# A minibinder for an ABC transporter ATPase

The target is an ABC transporter ATPase from a Flammeovirgaceae bacterium, possibly just one domain of it.

Target sequence: MNYLLDQMPDEARLWVYQSERQFTGDELEVIKEKIEFFLFSWAAHGTSLKPAYRIVHNQVIVLAVDEVRHWASGCSIDDSVNFIRSLEKELGLSLLDRGQLGFLINDRLVIKPLKFIKAAIESGQIKSDDILLNNAVADVGSFKNSWEQRVDNSWLKRYLA

Starting minibinder: DREELREELDEHMERLQERWEEFKRRFRGAESFERFARKADEPLRDKEEFIRRRRAQGEDEEDAMESFDWFSFFLELAMERFEEREERRRQ

Predicted structure:
């Protein structure tokens, strides 16, 4: 359990990176090691950073940083993306594909390409009370309150008619 | 009360410094060790400079000390992961 994220203020900067598939047990160990070294490196900088992370459903990486009285700089954003690209390369998987939507259906994370979503909703594969993951949330507060959205309370509700 | 707290913090810092020196002795020459050591050596050698930099960025003293605690926590975690990796390689 990663309790550090629970202790962060709502305004803390946050990024969500969703994998196309679940991580294996061996991959999880590599990912944890690499994230922890990355966060150690952030914490060692002269800039005030209090980092945290969480891995959800063995498939979603959540990174957060509390920059006391400073905005997350362009360097911090670039560092985060570059780190994720290094993970993609090492593991041979995608974490940055914005054309893949994640849904919780019967408590399982299901990835569907954006281009098929209308048909999936119309056919009943995705139901009004299933959960869409809003991976565009950018702070801890939004992650706590808005990351998981019912389909009928999301931008996808227009396909439920 | 404050004297006891200061003594506890000094003891914790001494233990962390000892742990770090032992870690360096054990893993000198291992893959990626030099990059790891570069990032940890200065903050552990000069905690006061670490705190001064954070205060210059706008943190109050309490927040700057907490930032050092977070650095210390992630350093210990990273050392444990590095040890596990190297132990696995030797088997």
């Amino acid at each position: 359990m990663n309790y550090l994220l629970d202790q962060m203020p709502d305004e803390a900067r946050l990024w969500v990176y969703q994998s196309e598939r679940q991580f294996t047990g061996d991959e999880l160990e590599v990912i944890k090691e690499k994230i922890e070294f990355f966060l150690f490196s952030w914490a060692a900088h002269g800039t005030s950073l209090k980092p945290a992370y969480r891995i959800v459903h063995n498939q979603v990486i959540v990174l957060a940083v509390d920059e006391v009285r400073h905005w997350a700089s362009g360097c911090s954003i670039d560092d985060s993306v570059n780190f994720i690209r290094s993970l993609e390369k090492e593991l041979g998987l995608s974490l940055l594909d914005r054309g893949q939507l994640g849904f919780l259906i019967n408590d399982r994370l299901v990835i569907k390409p954006l281009k098929f979503i209308k048909a999936a909703i119309e056919s009943g594969q995705i139901k009004s009370d299933d959960i869409l993951l809003n991976n565009a949330v950018a702070d801890v507060g939004s992650f706590k309150n808005s990351w998981e959205q019912r389909v009928d309370n999301s931008w996808l509700k227009r396909y439920l008619a | 009360d404050r004297e006891e707290l200061r003594e506890e913090l000094d003891e914790h810092m001494e233990r962390l410094q000892e742990r770090w020196e032992e870690f360096k002795r054990r893993f000198r020459g291992a893959e990626s060790f030099e990059r790891f050591a570069r990032k940890a050596d200065e903050p552990l050698r000069d905690k006061e400079e670490f705190i001064r930099r954070r205060r210059a960025q706008g943190e109050d003293e309490e927040d700057a000390m907490e930032s050092f605690d977070w650095f210390s926590f992630f350093l210990e975690l990273a050392m444990e992961r590095f040890e596990e990796r190297e132990e696995r390689r030797r088997q």

However plausible they seem, all structures and binding effects here are computed, not measured.

## R53->L, E59->Q, W70->Q and A78->G

In the starting binder, our template, R53 has no steady partner and loop residue E59 hydrogen-bonds to target S48. On helix 3, W70 rests against target L4, K50 and P51, and A78 grazes target F40. These four substitutions greatly loosen the predicted grip.

No reliable pose emerges. Lost aromatic surface or a glycine-weakened helix could contribute, but the effects cannot be separated.

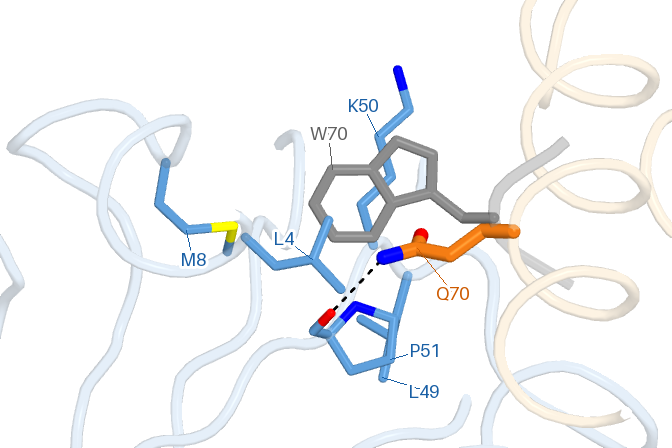
W70->Q near target L4, K50 and P51, with the old side chain gray, the new one orange and target residues blue. These views use one predicted model apiece and draw its polar contacts as dashes; a bond that most other predictions lack is treated as absent in the text.

## L75->F

Binder L75, on helix 3, lies against target F40. With phenylalanine here, the complex is predicted to be looser than the template's.

The variant has no convincing placement. Both residues are hydrophobic, so shape is the likely problem.

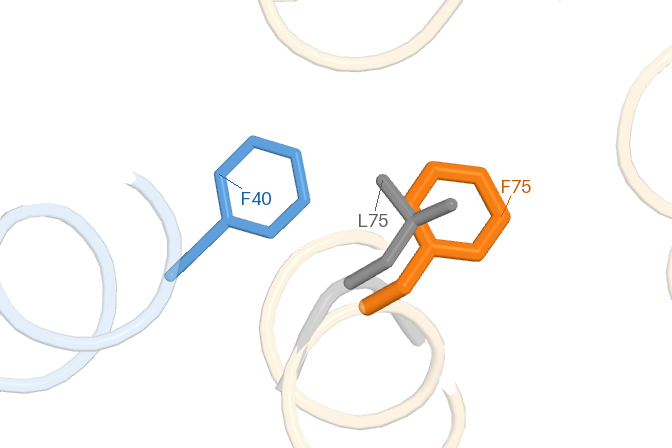
L75->F beside target F40.

## F36->M

Binder F36, on helix 2, meets target F37 and F40. Grafting methionine onto the template weakens its modelled hold.

The docking becomes uncertain. A flexible chain may pack against these aromatics less well than a flat ring does.

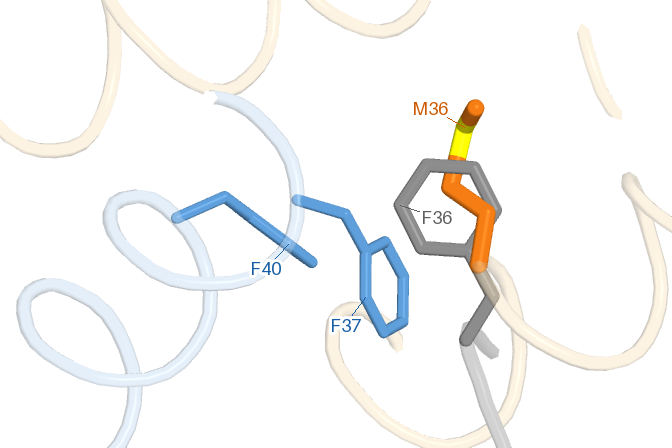
F36->M beside target F37 and F40.

## R53->M, R54->W, D63->E and E66->L

Binder R54, next to the unengaged R53, hydrogen-bonds to the backbone of target A43 and T47. Binder D63 and E66 form salt bridges with target K50. The calculations indicate that these substitutions strongly disfavor complex formation.

No pose is dependable. Leucine cannot form a salt bridge, nor can tryptophan reproduce arginine's hydrogen bonding, though neither is tested alone here.

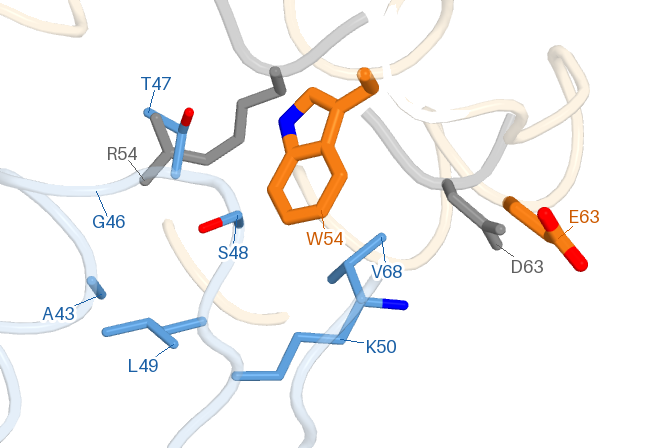
R54->W and D63->E near target A43, T47 and K50.

## F74->H

Binder F74, on helix 3, touches target L4, L39, F40 and P51. With histidine, predicted affinity improves, and this variant becomes the template.

H74 gives up target L4, keeps the other contacts and hydrogen-bonds to the backbone of target P51. Histidine probably suits the site because it offers both a flat ring and a donor for an available backbone carbonyl.

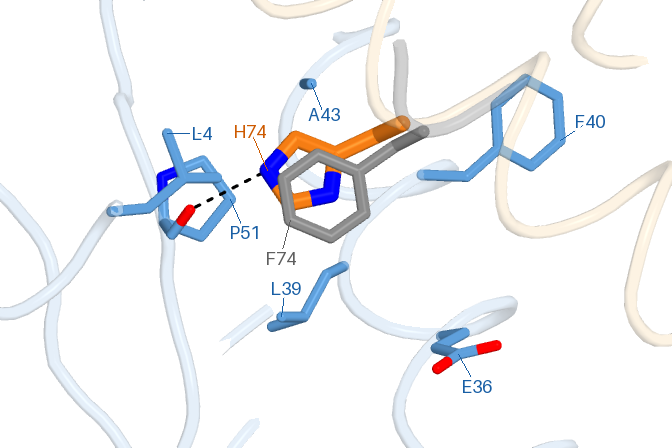
F74->H among target L39, F40 and P51.

## F50->W

Binder F50, on helix 2, only brushes target A43. Tryptophan raises predicted binding over the template and is carried forward.

W50 settles against target A44, perhaps because the larger ring spans the gap better. The gain comes although binder R54 loses its backbone bonds to target A43 and T47, and binder E59 its packing against target S48.

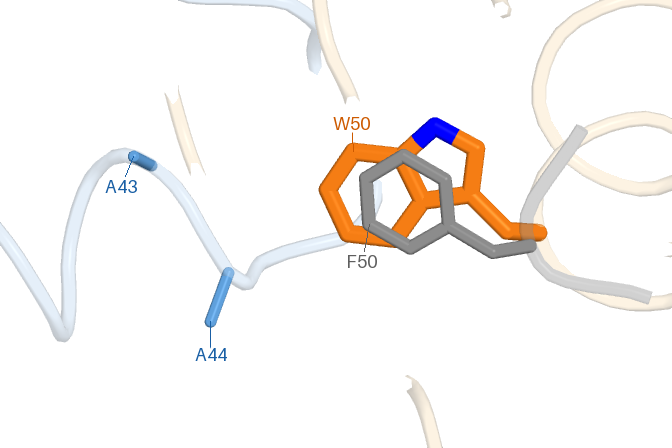
F50->W beside target A43 and A44.

## F36->Y, A40->F, F71->W and F73->W

Binder F36, A40 and F71 all touch target F40, with F71 also covering target A43 and A44. Binder F73 meets target L4. Enlarging all four sharply loosens the computed grip.

The model cannot place this variant with confidence. Crowding around target F40 is a reasonable suspicion.

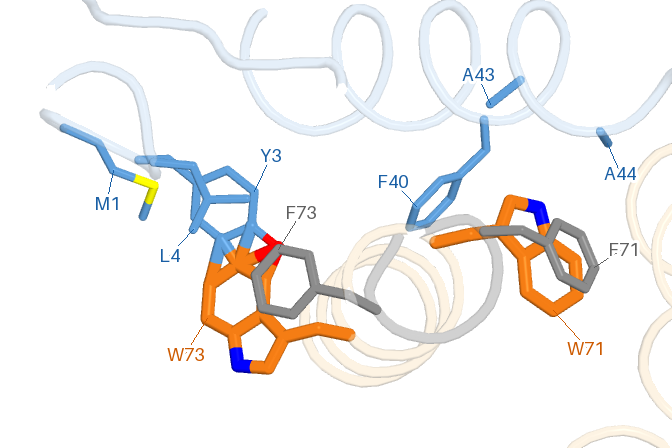
F71->W and F73->W near target L4, F40, A43 and A44.

## F73->H, L75->I, L77->I and R81->W

Along binder helix 3, F73, L75 and L77 touch target L4, F40 and E36, respectively, while R81 forms salt bridges with target E29 and E36. The substituted complex is expected to be far looser than the template's.

Its arrangement is unresolved. Tryptophan removes a charge suited to this acidic patch, and β-branched isoleucines favor helices less than leucines do, so several causes are possible.

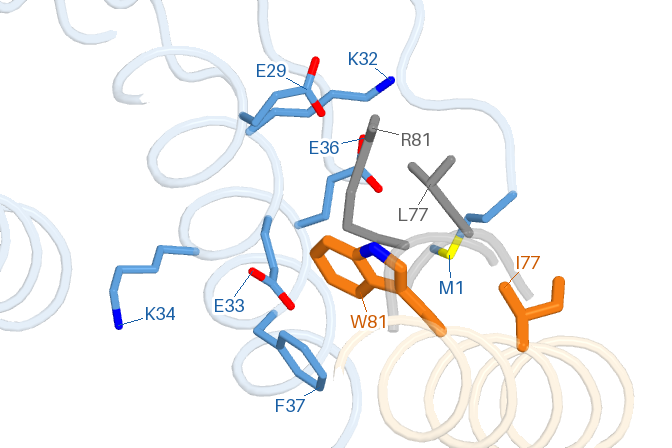
R81->W and L77->I near target E29, K32, E33 and E36.

## W50->L, D63->Q, L77->R and R81->E

Binder W50 rests on target A44, and binder D63 now pairs with target R69. Binder L77 and R81 both engage target E36. Grafting these substitutions onto the template greatly weakens its predicted hold.

No trustworthy pose results. Placing E81 among target glutamates may cause repulsion, although the other changes could matter too.

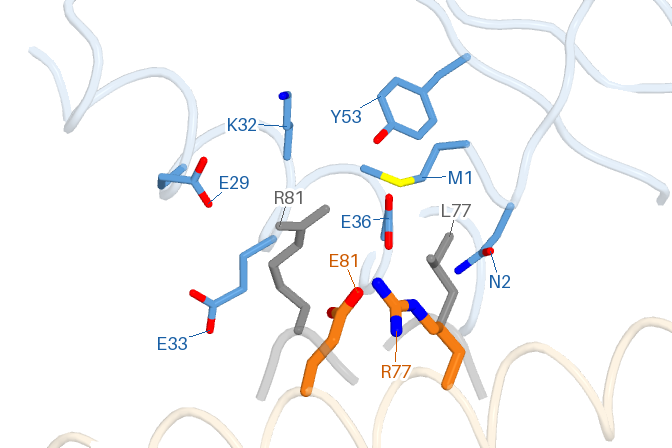
R81->E and L77->R near target E29, E33 and E36.

## R54->M

Binder R54, on helix 2, now hydrogen-bonds to target S48 and the backbone of target H45, and touches target G46. Methionine is calculated to disfavor complex formation strongly.

M54 contacts target G46 and T47 but makes no hydrogen bonds. In this setting, the target loop seems to need a polar partner.

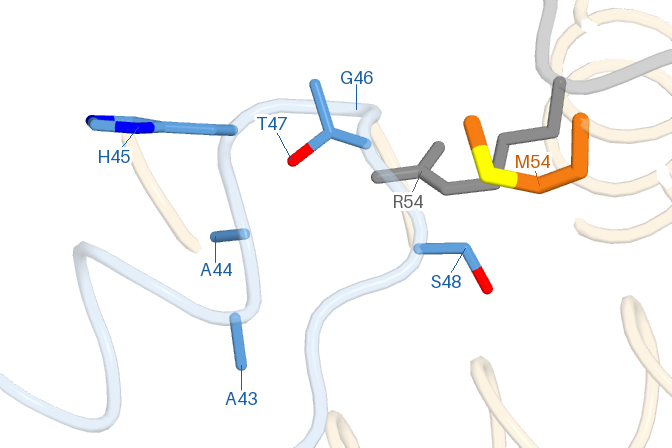
R54->M beside target H45, G46, T47 and S48.

## R54->M, A64->L and F71->M

Binder R54 holds that same loop. On helix 3, A64 has no lasting contact, and F71 covers target F40, A43 and A44. With all three substitutions, predicted affinity improves, giving a new template.

The pose shifts. M54 leaves the interface, L64 reaches target W71, and M71 keeps its predecessor's partners. Binder P43 gains target F40 and H45, and binder K47 bonds to the backbone of target A43, while binder F36 and K39 leave target F40. The rearrangement may make the arginine dispensable, but neither L64 nor M71 can be credited individually.

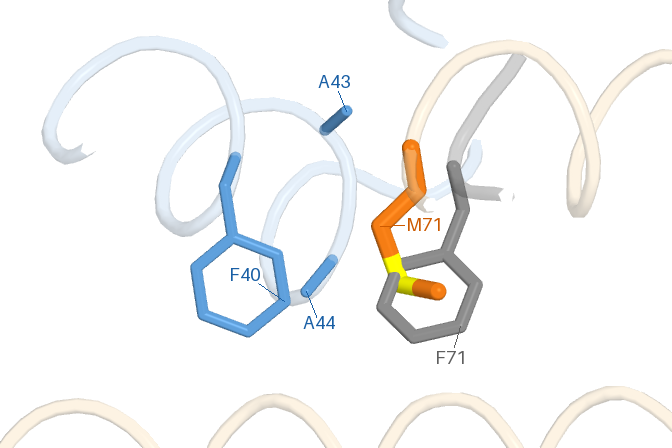
F71->M against target F40, A43 and A44.

## A40->T

Binder A40, on helix 2, sits against target F40. Threonine lowers predicted binding relative to the template.

T40 touches the same ring, so the contacts do not explain the loss. A branched, polar side chain may fit this helical position less comfortably.

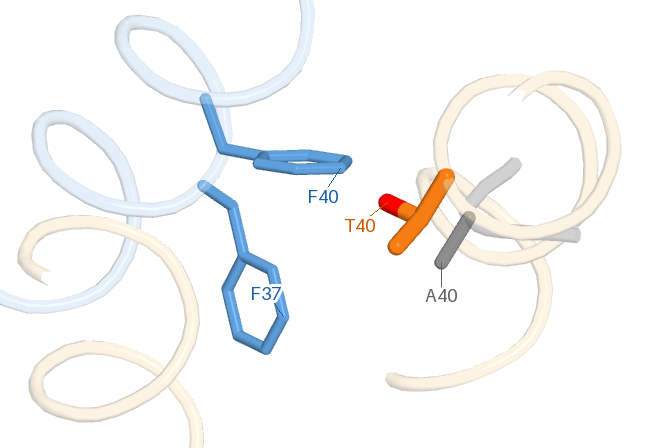
A40->T beside target F37 and F40.

## R35->E, A40->T and L77->A

Binder R35 has no steady partner, while binder A40 meets target F40 and binder L77 meets target E36. These substitutions greatly loosen the modelled grip.

E35 stays unengaged, T40 keeps its contact, and A77 only skims target E36. The pose moves: binder R81 gains a salt bridge to target E36, but binder P43 leaves target F40 and binder K47 loses its backbone bond. T40, unfavorable alone, probably contributes.

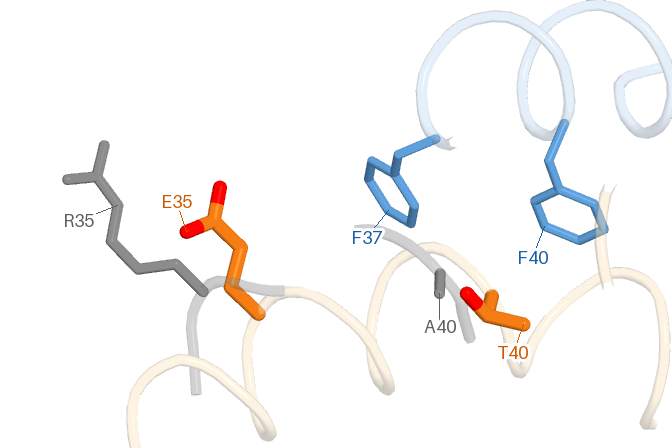
A40->T and R35->E near target F37 and F40.

## W70->V

Binder W70 lies against target L4, K50 and P51 and hydrogen-bonds to the P51 backbone. With valine, the complex is predicted to be much looser than the template's.

V70 retains only target K50. In this template, nothing appears to compensate for the lost packing and hydrogen bond.

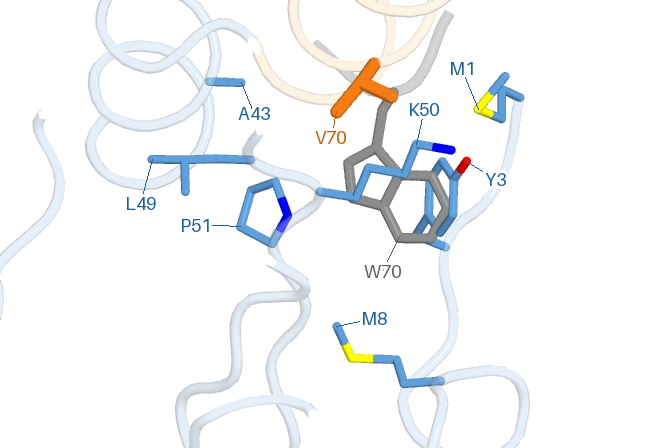
W70->V near target K50 and P51.

## E66->M

Binder E66, on helix 3, lies alongside target K50 and forms a salt bridge with it. Grafting in methionine severely weakens the computed hold.

No well-defined pose remains. Methionine offers length without charge, so the salt bridge probably matters, consistent with the earlier variant containing E66->L.

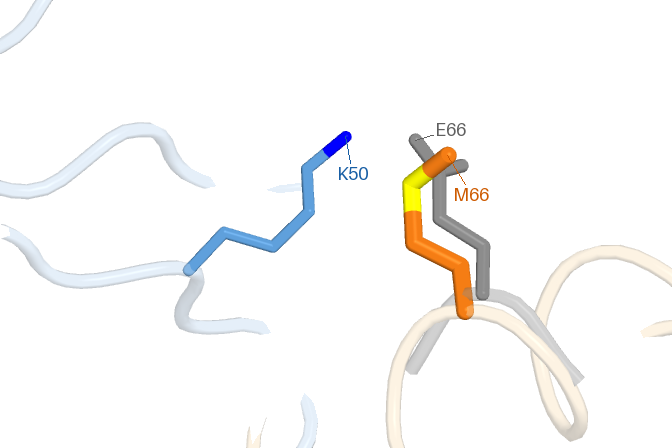
E66->M beside target K50, with the variant laid onto the earlier design's pose.

## K39->W, W70->Y and H74->E

Binder K39 touches target F37. Binder W70 and H74 both bond to the backbone of target P51, and H74 also bonds to target E36. The calculations weigh heavily against complex formation with these substitutions.

The placement is uncertain. Glutamate at 74 would lack histidine's donor and could repel target E36, though its share of the loss is unknown.

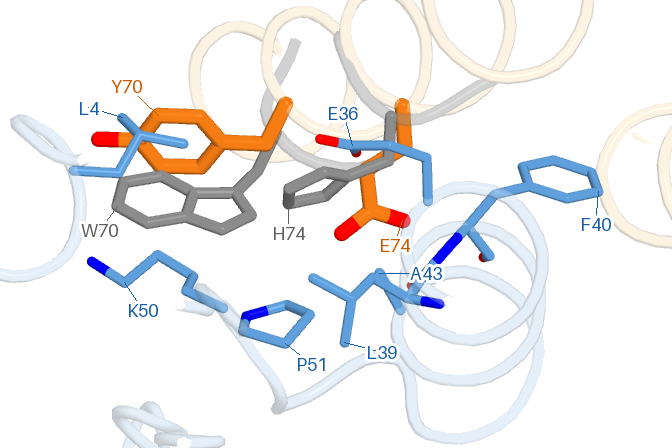
H74->E and W70->Y near target E36, K50 and P51, with the variant laid onto the earlier design's pose.

## P43->G, Q57->R, W70->V and L77->A

On binder helix 2, P43 touches target F40, S41 and H45, while Q57 has no steady partner. Binder W70 covers target L4, K50 and P51, and binder L77 meets target E36. Predicted affinity improves over the template, and all four substitutions are kept.

G43 makes only glancing contacts, R57 remains unengaged, V70 touches just target K50, and A77 still meets target E36. These contacts do not explain the gain. Removing proline may relax helix 2, but no variant isolates that change. Since W70->V alone is strongly unfavorable, its effect appears to depend on its companions.

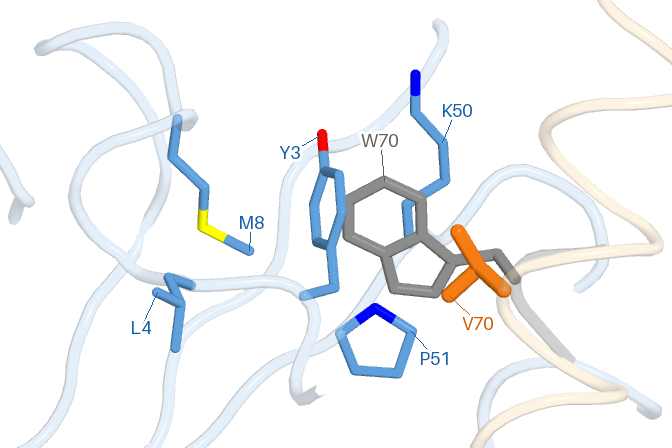
W70->V near target L4, K50 and P51.

## What the predictions favor

That last variant is the best overall, predicted to bind far better than the start, with a confidently modelled interface.

Its sequence: DREELREELDEHMERLQERWEEFKRRFRGAESFERFARKADEGLRDKEEWIRRMRARGEDEEDLMESFDVMSFHLEAAMERFEEREERRRQ

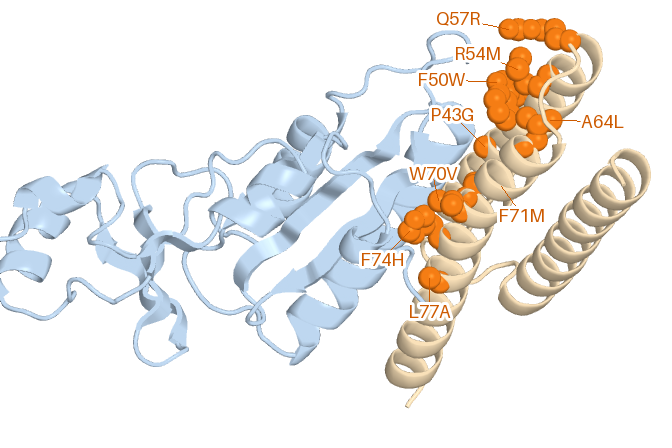
The final complex, with the target pale blue, the binder pale orange and side chains that differ from the start as orange spheres.

The predictions favor close hydrophobic packing around target F37, F40, A43 and A44. On the binder, this means an aromatic at 36, a small residue at 40 and leucine at 75, accompanied by methionine at 71. Tryptophan is favored at binder position 50 and ends up against target T47 and W71, the latter also met by binder L64.

Polar partners matter as well. Binder position 74 favors histidine, which packs while bonding to target E36 and the P51 backbone. Position 66 favors an acid facing target K50. Binder R81 and R85 face target E33, although R81 also lies near the like charge of target K32.

The predictions argue against added bulk around target F40, an uncharged residue at binder position 66 and, less certainly, acids at 74 or 81. Avoid replacing binder R54 or W70 in isolation, since methionine and valine there are favored only alongside other substitutions.